Nanobody design review for a Tremellales BolA protein

A glutamate in a loop just beyond a helix marked this site on the BolA protein from Tremellales. The starting nanobody met it with CDR2, while CDR1 and CDR3 laid hydrophobic side chains against the helix and a nearby strand.

Target sequence: MSSSSSSTASSNTRQATRIPGPVETSIQQKIIENFEPVLLRVYNDSSKHAHHSAMRAQGGGNGETHFAIHLVSPSFKGKTSIARHRMVNALLKDEFDNKGLHALSLRLKTPEEWEKEGGGEMR

Starting nanobody: EVQLVESGGGLVRAGGSLRLSCAASLRSSNLILIEMGWFRQDPGKEREFVAAIRRKSGETSYPDSVKGRFTISKDNARNAVYLQMNNLKPEDTAVYYCAVRAMSILDLESHDYWGQGTQVTVSS

Folding the sequences together gives this model.
């Protein structure tokens, strides 16, 4: 997964009962419309960062400040990792600038790359 | 959640042309169209892929059996797709089905939706 540490219980909150908020919904819509994904997973990691005292003192985020995104798309064919990151960051500029998005952790692959990595879940 | 309405089928002599149309009506703002296309099924045979077009890129795909004779096109504003069928042959006789792939933002899964089909008959 995109997180450098998975020692917290935040992974359980990713899967079971989440209802996407407006930032997550906007991210999903934009990515689907622009990348036509074979696979898309979006994880709200904001709770992993809510412990920071500055965020609590500032009233904290709405719980939509940090996302991990796993995106498999043919749109990445022929693109370097840097170019892929730039494509996604450019798409989501409004969310960063105006909607409280603070950080993304990105795993961006072509369908061919995903298959080679044992991702038999692509269809 | 998606309603598909096909039109344009009929009877034509070999060598003729037909243009099929399909319009998608989305019942939910949670579905995003990714790809539209056409399949066909002639009596006693399996359903066969005919053409597809990706909504954003416009990239098209065809099997060898129709390549050069059939052309798929789109109108994204109407959520519509068209199949221009030229130089029709008796083996093109089939029921033609419109198909749509959409992804739901609620579960991030792709779903396929099918029309009811339109008959194309090519007489020799």
């Amino acid at each position: 997964m995109s997180s450098s540490s998975s020692s917290t219980a935040s992974s359980n909150t990713r899967q079971a009962t989440r209802i996407p908020g407006p930032v997550e919904t906007s991210i999903q819509q934009k990515i689907i419309e622009n990348f036509e994904p074979v696979l898309l997973r979006v994880y709200n990691d904001s709770s992993k960062h809510a412990h920071h005292s500055a965020m609590r003192a500032q009233g904290g985020g709405n719980g939509e400040t940090h996302f991990a995104i796993h995106l498999v798309s043919p749109s990445f064919k022929g693109k370097t990792s840097i170019a892929r990151h730039r494509m996604v960051n450019a798409l989501l500029k409004d969310e960063f600038d105006n909607k409280g998005l603070h950080a993304l952790s990105l795993r961006l692959k072509t369908p061919e790359e995903w298959e080679k990595e044992g991702g038999g879940e692509m269809r | 959640e998606v309603q598909l309405v096909e039109s344009g089928g009929g009877l034509v002599r070999a060598g003729g042309s037909l243009r099929l149309s399909c319009a998608a009506s989305l019942r939910s703002s949670n579905l995003i169209l990714i790809e539209m296309g056409w399949f066909r099924q002639d009596p006693g045979k399996e359903r066969e892929f005919v053409a597809a077009i990706r909504r954003k890129s416009g990239e098209t795909s065809y099997p060898d059996s129709v390549k050069g004779r059939f052309t798929i096109s789109k109108d994204n504003a109407r959520n519509a797709v068209y199949l221009q069928m030229n130089n029709l042959k008796p083996e093109d006789t089939a029921v033609y089905y419109c198909a749509v792939r959409a992804m739901s933002i609620l579960d991030l899964e792709s779903h396929d939706y099918w029309g009811q089909g339109t008959q194309v008959t090519v007489s020799s």

All structures and substitution effects were computed, not measured. Numbering runs sequentially along each chain rather than by an antibody scheme, and residues belong to the binder unless marked as the target's. Each candidate was built from, and compared with, the incumbent, the best design up to that point.

Candidate 1. I32→T with I34→R was predicted to be strongly unfavorable for binding. In CDR1, I32 had rested against target Q29, I32 and E33, and I34 against target I32 and E36. The variant could not be placed reliably on the target. Losing hydrophobic cover over the helix was a plausible cause, though the substitutions were not separated.

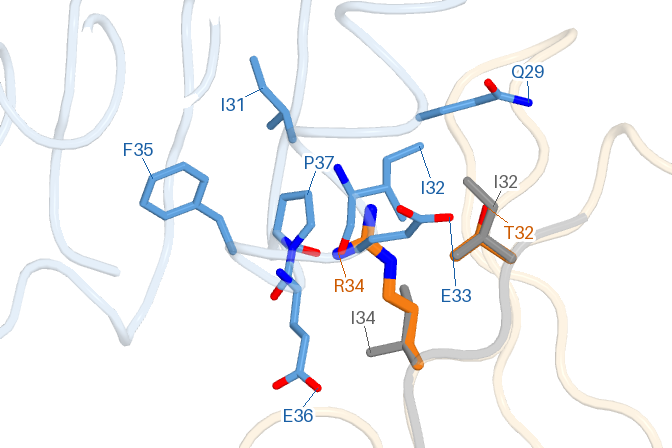
I32→T and I34→R overlaid on the incumbent's pose near target Q29, I32, E33 and E36, with old side chains gray, new ones orange and target residues blue. Throughout, dashed lines are the polar contacts of just the one model drawn; the text goes by what most predictions agree on, which may be fewer bonds.

Candidate 2. With I32→S, I34→W, R55→N and L108→Q, predicted affinity fell sharply. Besides the CDR1 isoleucines, this changed R55, whose backbone hydrogen-bonded to target E36, and CDR3 residue L108, which lay against target Q28, L40, R41 and V42. No dependable pose emerged, perhaps because so much aliphatic packing was disturbed at once.

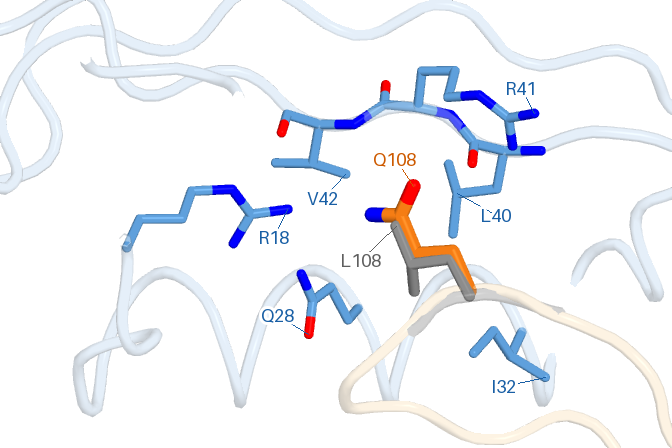
L108→Q overlaid on the incumbent's pose near target Q28, L40, R41 and V42.

Candidate 3. Next came M103→Y with E109→Q, and the prediction was much weaker binding. In CDR3, M103 had nestled against target I32 and P37, whereas E109 only grazed target R41. A rigid ring may have fitted poorly where flexible methionine had sat, but the new pose was too uncertain to confirm this.

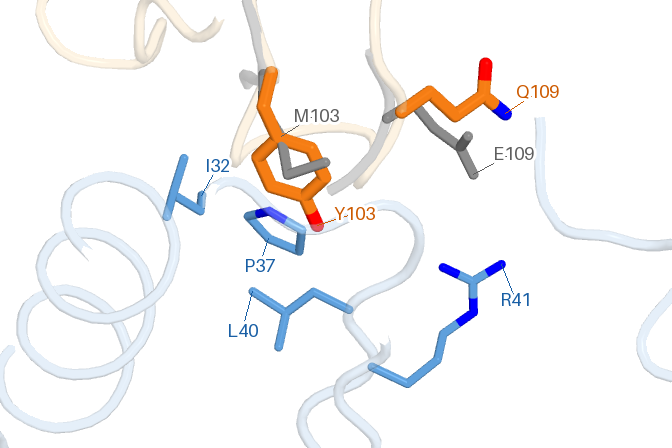
M103→Y and E109→Q overlaid on the incumbent's pose near target I32, P37, L40 and R41.

Candidate 4. R54→G with S110→R had a favorable predicted effect, and this became the incumbent. Glycine gave up a CDR2 salt bridge to target E36, but S57 gained backbone and side-chain hydrogen bonds to that glutamate. In CDR3, where S110 had lacked a steady partner, R110 leaned on target V38 despite the like charge of target R123 nearby. M103 also reached target L40, while I34 left target I32. The new bonds and packing apparently outweighed the losses, though neither substitution could be credited alone.

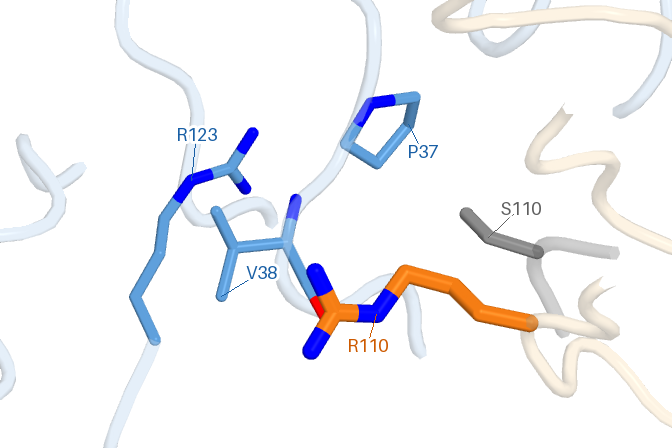
S110→R beside target P37, V38 and R123.

Candidate 5. With G54→R and R110→E, modelled affinity dropped steeply. The arginine that had met target V38 was gone, and no credible pose remained. This sequence differed from the starting nanobody only by glutamate for serine at 110, suggesting that an acid was poorly tolerated there, however attractive target R123 looked as a partner.

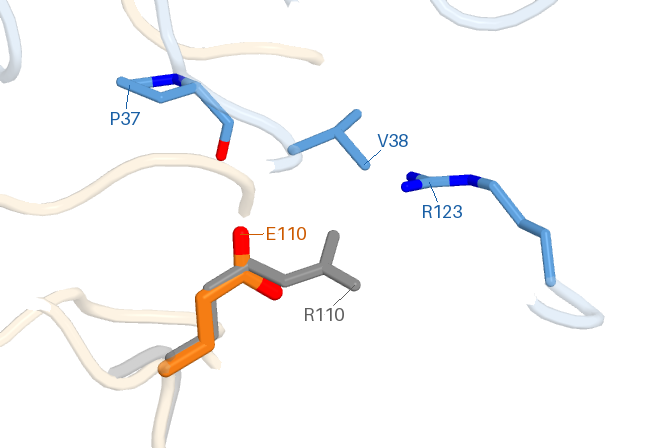
R110→E overlaid on the incumbent's pose near target P37, V38 and R123.

Candidate 6. For G54→N with E109→P, the prediction was greatly reduced binding. G54 had only brushed target E36 and E109 had held no lasting contact, so lost contacts did not explain the failure to find a reliable pose. Replacing glycine or introducing proline restricts the backbone, and either could have reshaped a loop.

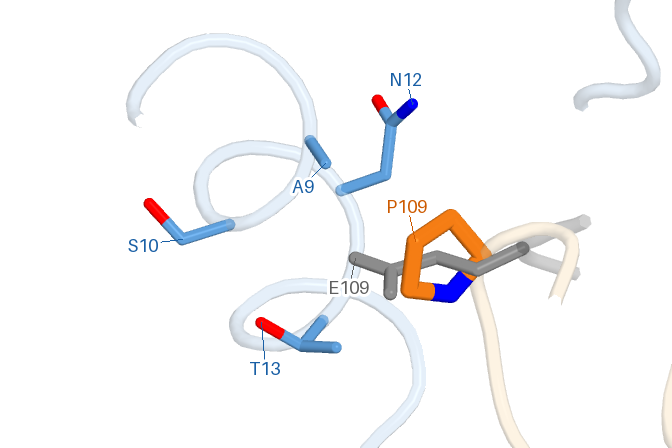
E109→P overlaid on the incumbent's pose near target A9, S10, N12 and T13.

Candidate 7. I32→P with G54→A was computed to be unfavorable. Proline still touched target I32 but no longer covered target Q29 and E33, while alanine, like glycine, scarcely met target E36. S57 lost its side-chain hydrogen bond to target E36 and L108 lost target V42, although I34 regained target I32. Reduced coverage of the helix probably contributed.

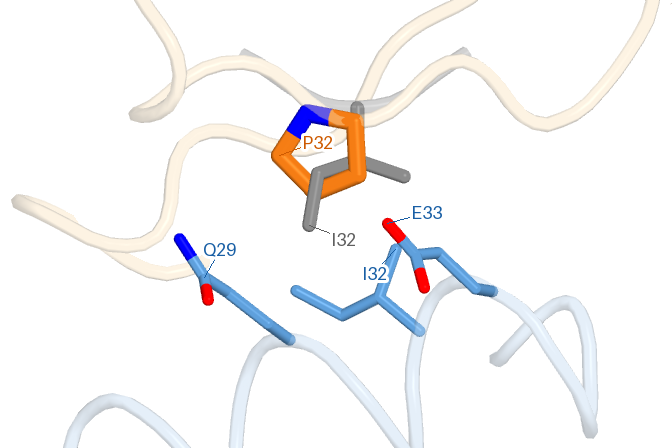
I32→P beside target Q29, I32 and E33.

Candidate 8. With G54→I and S57→R, predicted affinity stayed about where it was, and the incumbent was kept. I54 packed against target E36, R57 formed a salt bridge with it, and I34 regained target I32. In exchange, the hydrogen bonds to target E36 from S57 and from the backbones of R55 and K56 disappeared. The two ways of holding the glutamate seemed roughly equivalent.

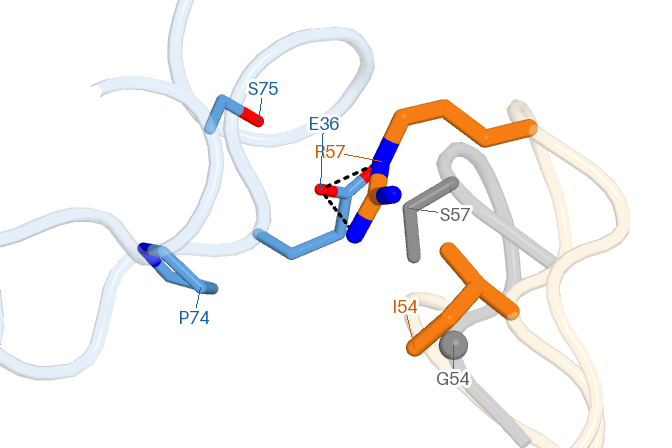
G54→I and S57→R beside target E36, P74 and S75.

Candidate 9. I105→L was paired with D107→E, and the predicted result was far weaker binding. Leucine lay against target Q28 and Q29 just as isoleucine had, and neither acid at 107 engaged the target steadily. The contacts did not explain why such conservative CDR3 substitutions cost so much.

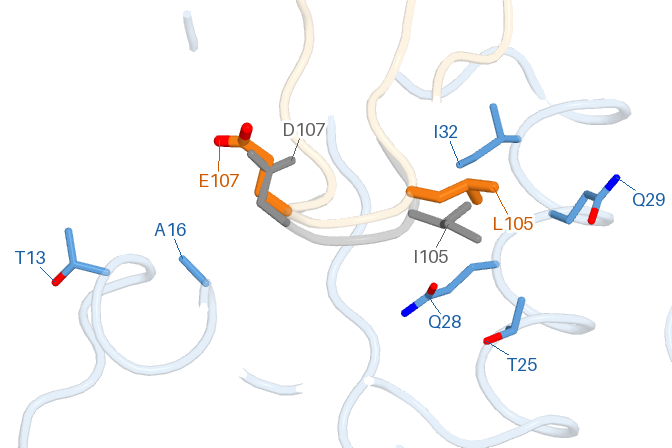
I105→L and D107→E with target T25, Q28, Q29 and I32.

Candidate 10. L33→I with L108→T was favorable for predicted binding, and both were carried forward. Threonine kept the packing against target Q28 and L40, gave up target V42, and hydrogen-bonded to the backbone of target L40. A hydroxyl can satisfy an exposed strand backbone as a leucine side chain cannot. I105 gained packing against target T25 and a backbone hydrogen bond to target Q28, while M103 and R110 lost their packing against target L40 and V38, respectively. Position 33 had no steady contact before or after, but may have helped indirectly.

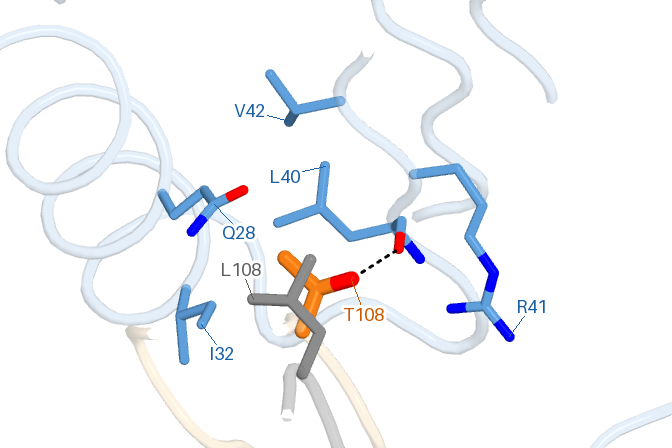
L108→T beside target Q28, L40, R41 and V42.

Candidate 11. With I34→R and S61→T, expected affinity fell a long way. I34 had rested against target E36, S61 in CDR2 had no regular partner, and the variant had no trustworthy pose. As in candidate 1, arginine near the glutamate brought no evident reward, possibly because position 34 lacked room for a long charged side chain.

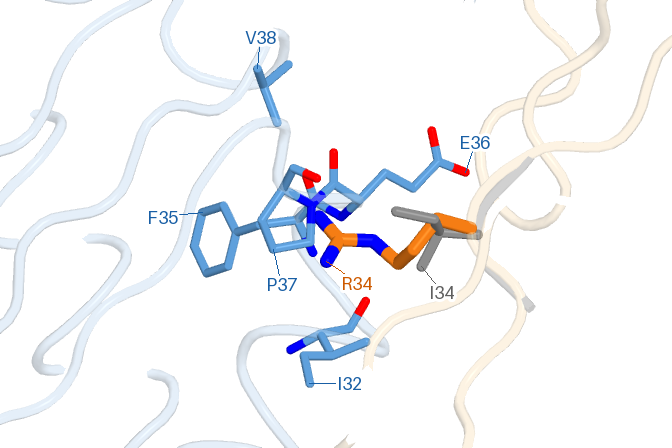
I34→R overlaid on the incumbent's pose near target I32, E36 and P37.

Candidate 12. E35→L, M36→L, D107→N and H111→S came together, and the prediction was enhanced binding, making this the incumbent. Positions 35 and 36 in CDR1 and 111 in CDR3 had no steady target contact in either form, and N107 skimmed target Q28 as aspartate had. K56 lost its packing against target N34. The contacts left the gain unexplained, though better internal support for the loops was one possibility.

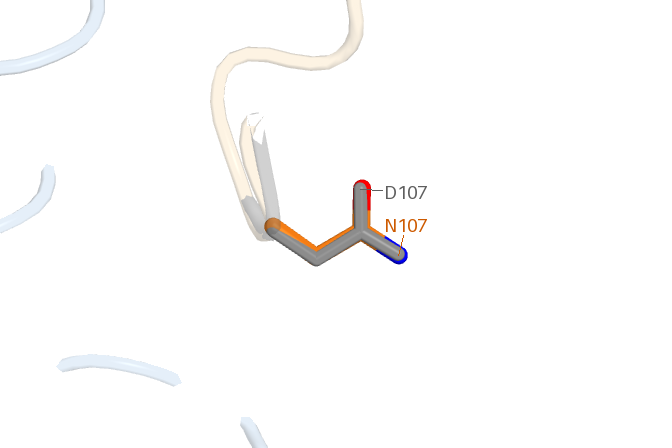
D107→N, with no target residue close enough to be drawn.

Candidate 13. I32→L with I34→L had a strongly unfavorable computed effect. The isoleucines had covered target Q29, I32, E33 and E36, and the leucine version could not be positioned with confidence. Because leucine has the same size and similar hydrophobicity, branching close to the backbone appeared to matter at one or both positions.

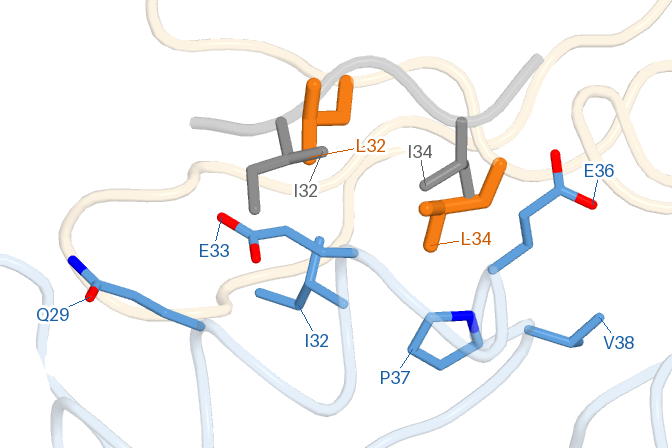
I32→L and I34→L with target Q29, I32, E33 and E36.

Candidate 14. With I34→L and S57→D, predicted affinity declined severely. Both original residues had engaged target E36, I34 by packing and S57 by hydrogen bonding, and no clear pose survived. Aspartate would be expected to repel the glutamate, but leucine at 34 had also featured in the previous loss and may have shared the blame.

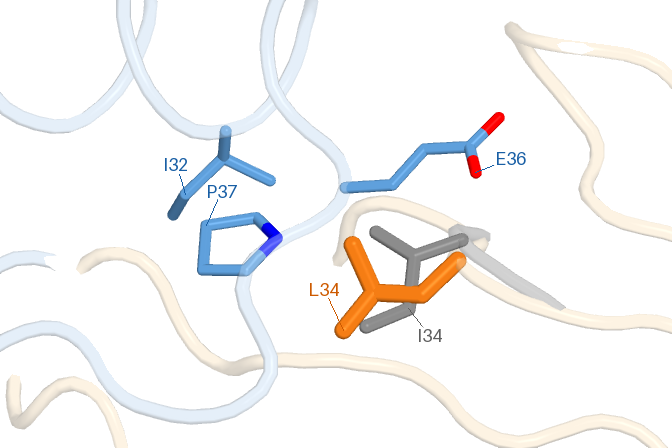
I34→L overlaid on the incumbent's pose near target I32, E36 and P37.

Candidate 15. For G54→R with L106→R, the prediction was much poorer binding. R54 restored the salt bridge to target E36, but the pose shifted and S57 lost its hydrogen bonds to that residue. In CDR3, R106 kept the backbone hydrogen bond to target Q28 but lost leucine's packing against target P20. Read alongside candidate 4, this suggested that R54 competed with S57 for the glutamate, although the lost nonpolar contact could have mattered as much.

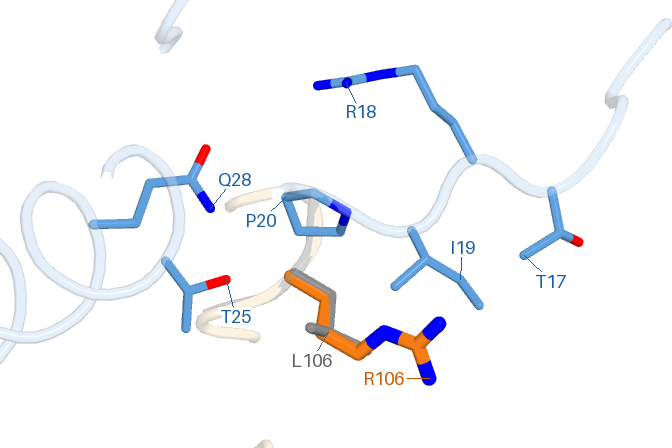
L106→R beside target R18, P20, T25 and Q28.

Candidate 16. I32→L, I34→P, G54→R and L106→M were together predicted to be highly unfavorable. They altered the residues lying against the target helix, target E36 and target P20, across all three CDRs. With no reliable pose, the loss could not be traced to any one of them.

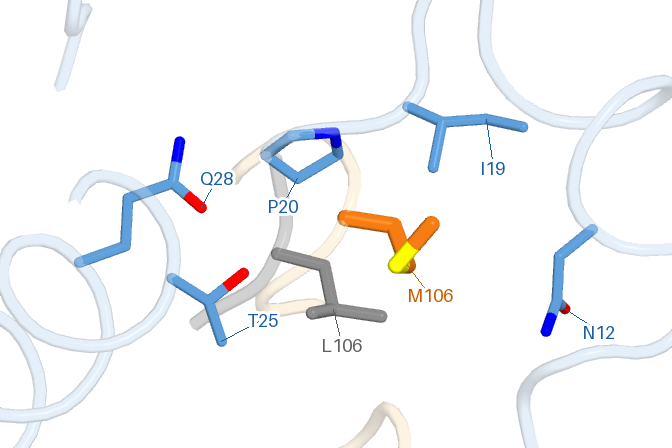
L106→M with target I19, P20, T25 and Q28.

Candidate 17. With I34→V, R55→I, S57→P and L106→V, modelled affinity fell heavily. I34, R55 and S57 had all engaged target E36, and L106 had met target P20 and Q28. The variant's placement was uncertain. Proline has neither serine's hydroxyl nor a backbone NH to offer the glutamate, and the valines had shorter reach, any of which might have contributed.

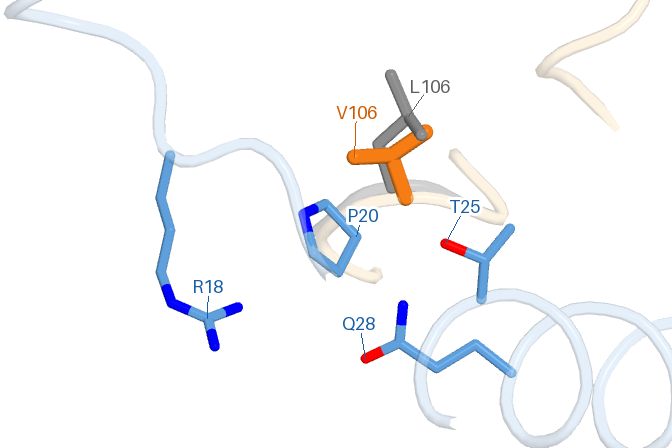
L106→V overlaid on the incumbent's pose near target R18, P20, T25 and Q28.

Candidate 12 was the best design overall, with a confidently modelled interface and far better predicted binding than the starting nanobody. It carried L33→I, E35→L, M36→L, R54→G, D107→N, L108→T, S110→R and H111→S.

Final nanobody: EVQLVESGGGLVRAGGSLRLSCAASLRSSNLIIILLGWFRQDPGKEREFVAAIGRKSGETSYPDSVKGRFTISKDNARNAVYLQMNNLKPEDTAVYYCAVRAMSILNTERSDYWGQGTQVTVSS

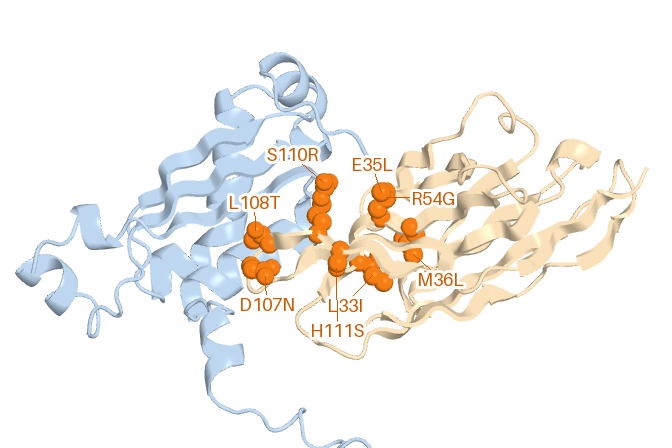
The whole final complex, with the target pale blue, the binder pale orange and side chains that differ from the start as orange spheres.

The predictions favored a binder that surrounded target E36 with hydrogen bonds, from the backbone of positions 55 to 57 and a serine hydroxyl at 57, while K56 also bonded to target N34. Glycine at 54 suited that arrangement, and isoleucine at 54 with arginine at 57 was a comparable alternative. Around this polar center they favored aliphatic packing: I32 on the target helix, I34 against target E36, M103 on target I32 and P37, I105 on target T25 and Q29, and L106 on target P20. The backbones of I105 and L106 held target Q28. Along the strand, the preferred design used side chains able to hydrogen-bond to the target's backbone, T108 at target L40 and R110 at target V38.

The predictions disfavored every candidate that replaced I32, I34, M103, I105 or L106, even conservatively, along with those that put an acid at 57 or 110 or proline into the binding loops. Those substitutions came with others, so the individual cautions remained inferences. Charge pairing alone was a poor guide, and the best predicted binding came from keeping the fit against the helix while adding hydrogen bonds around it.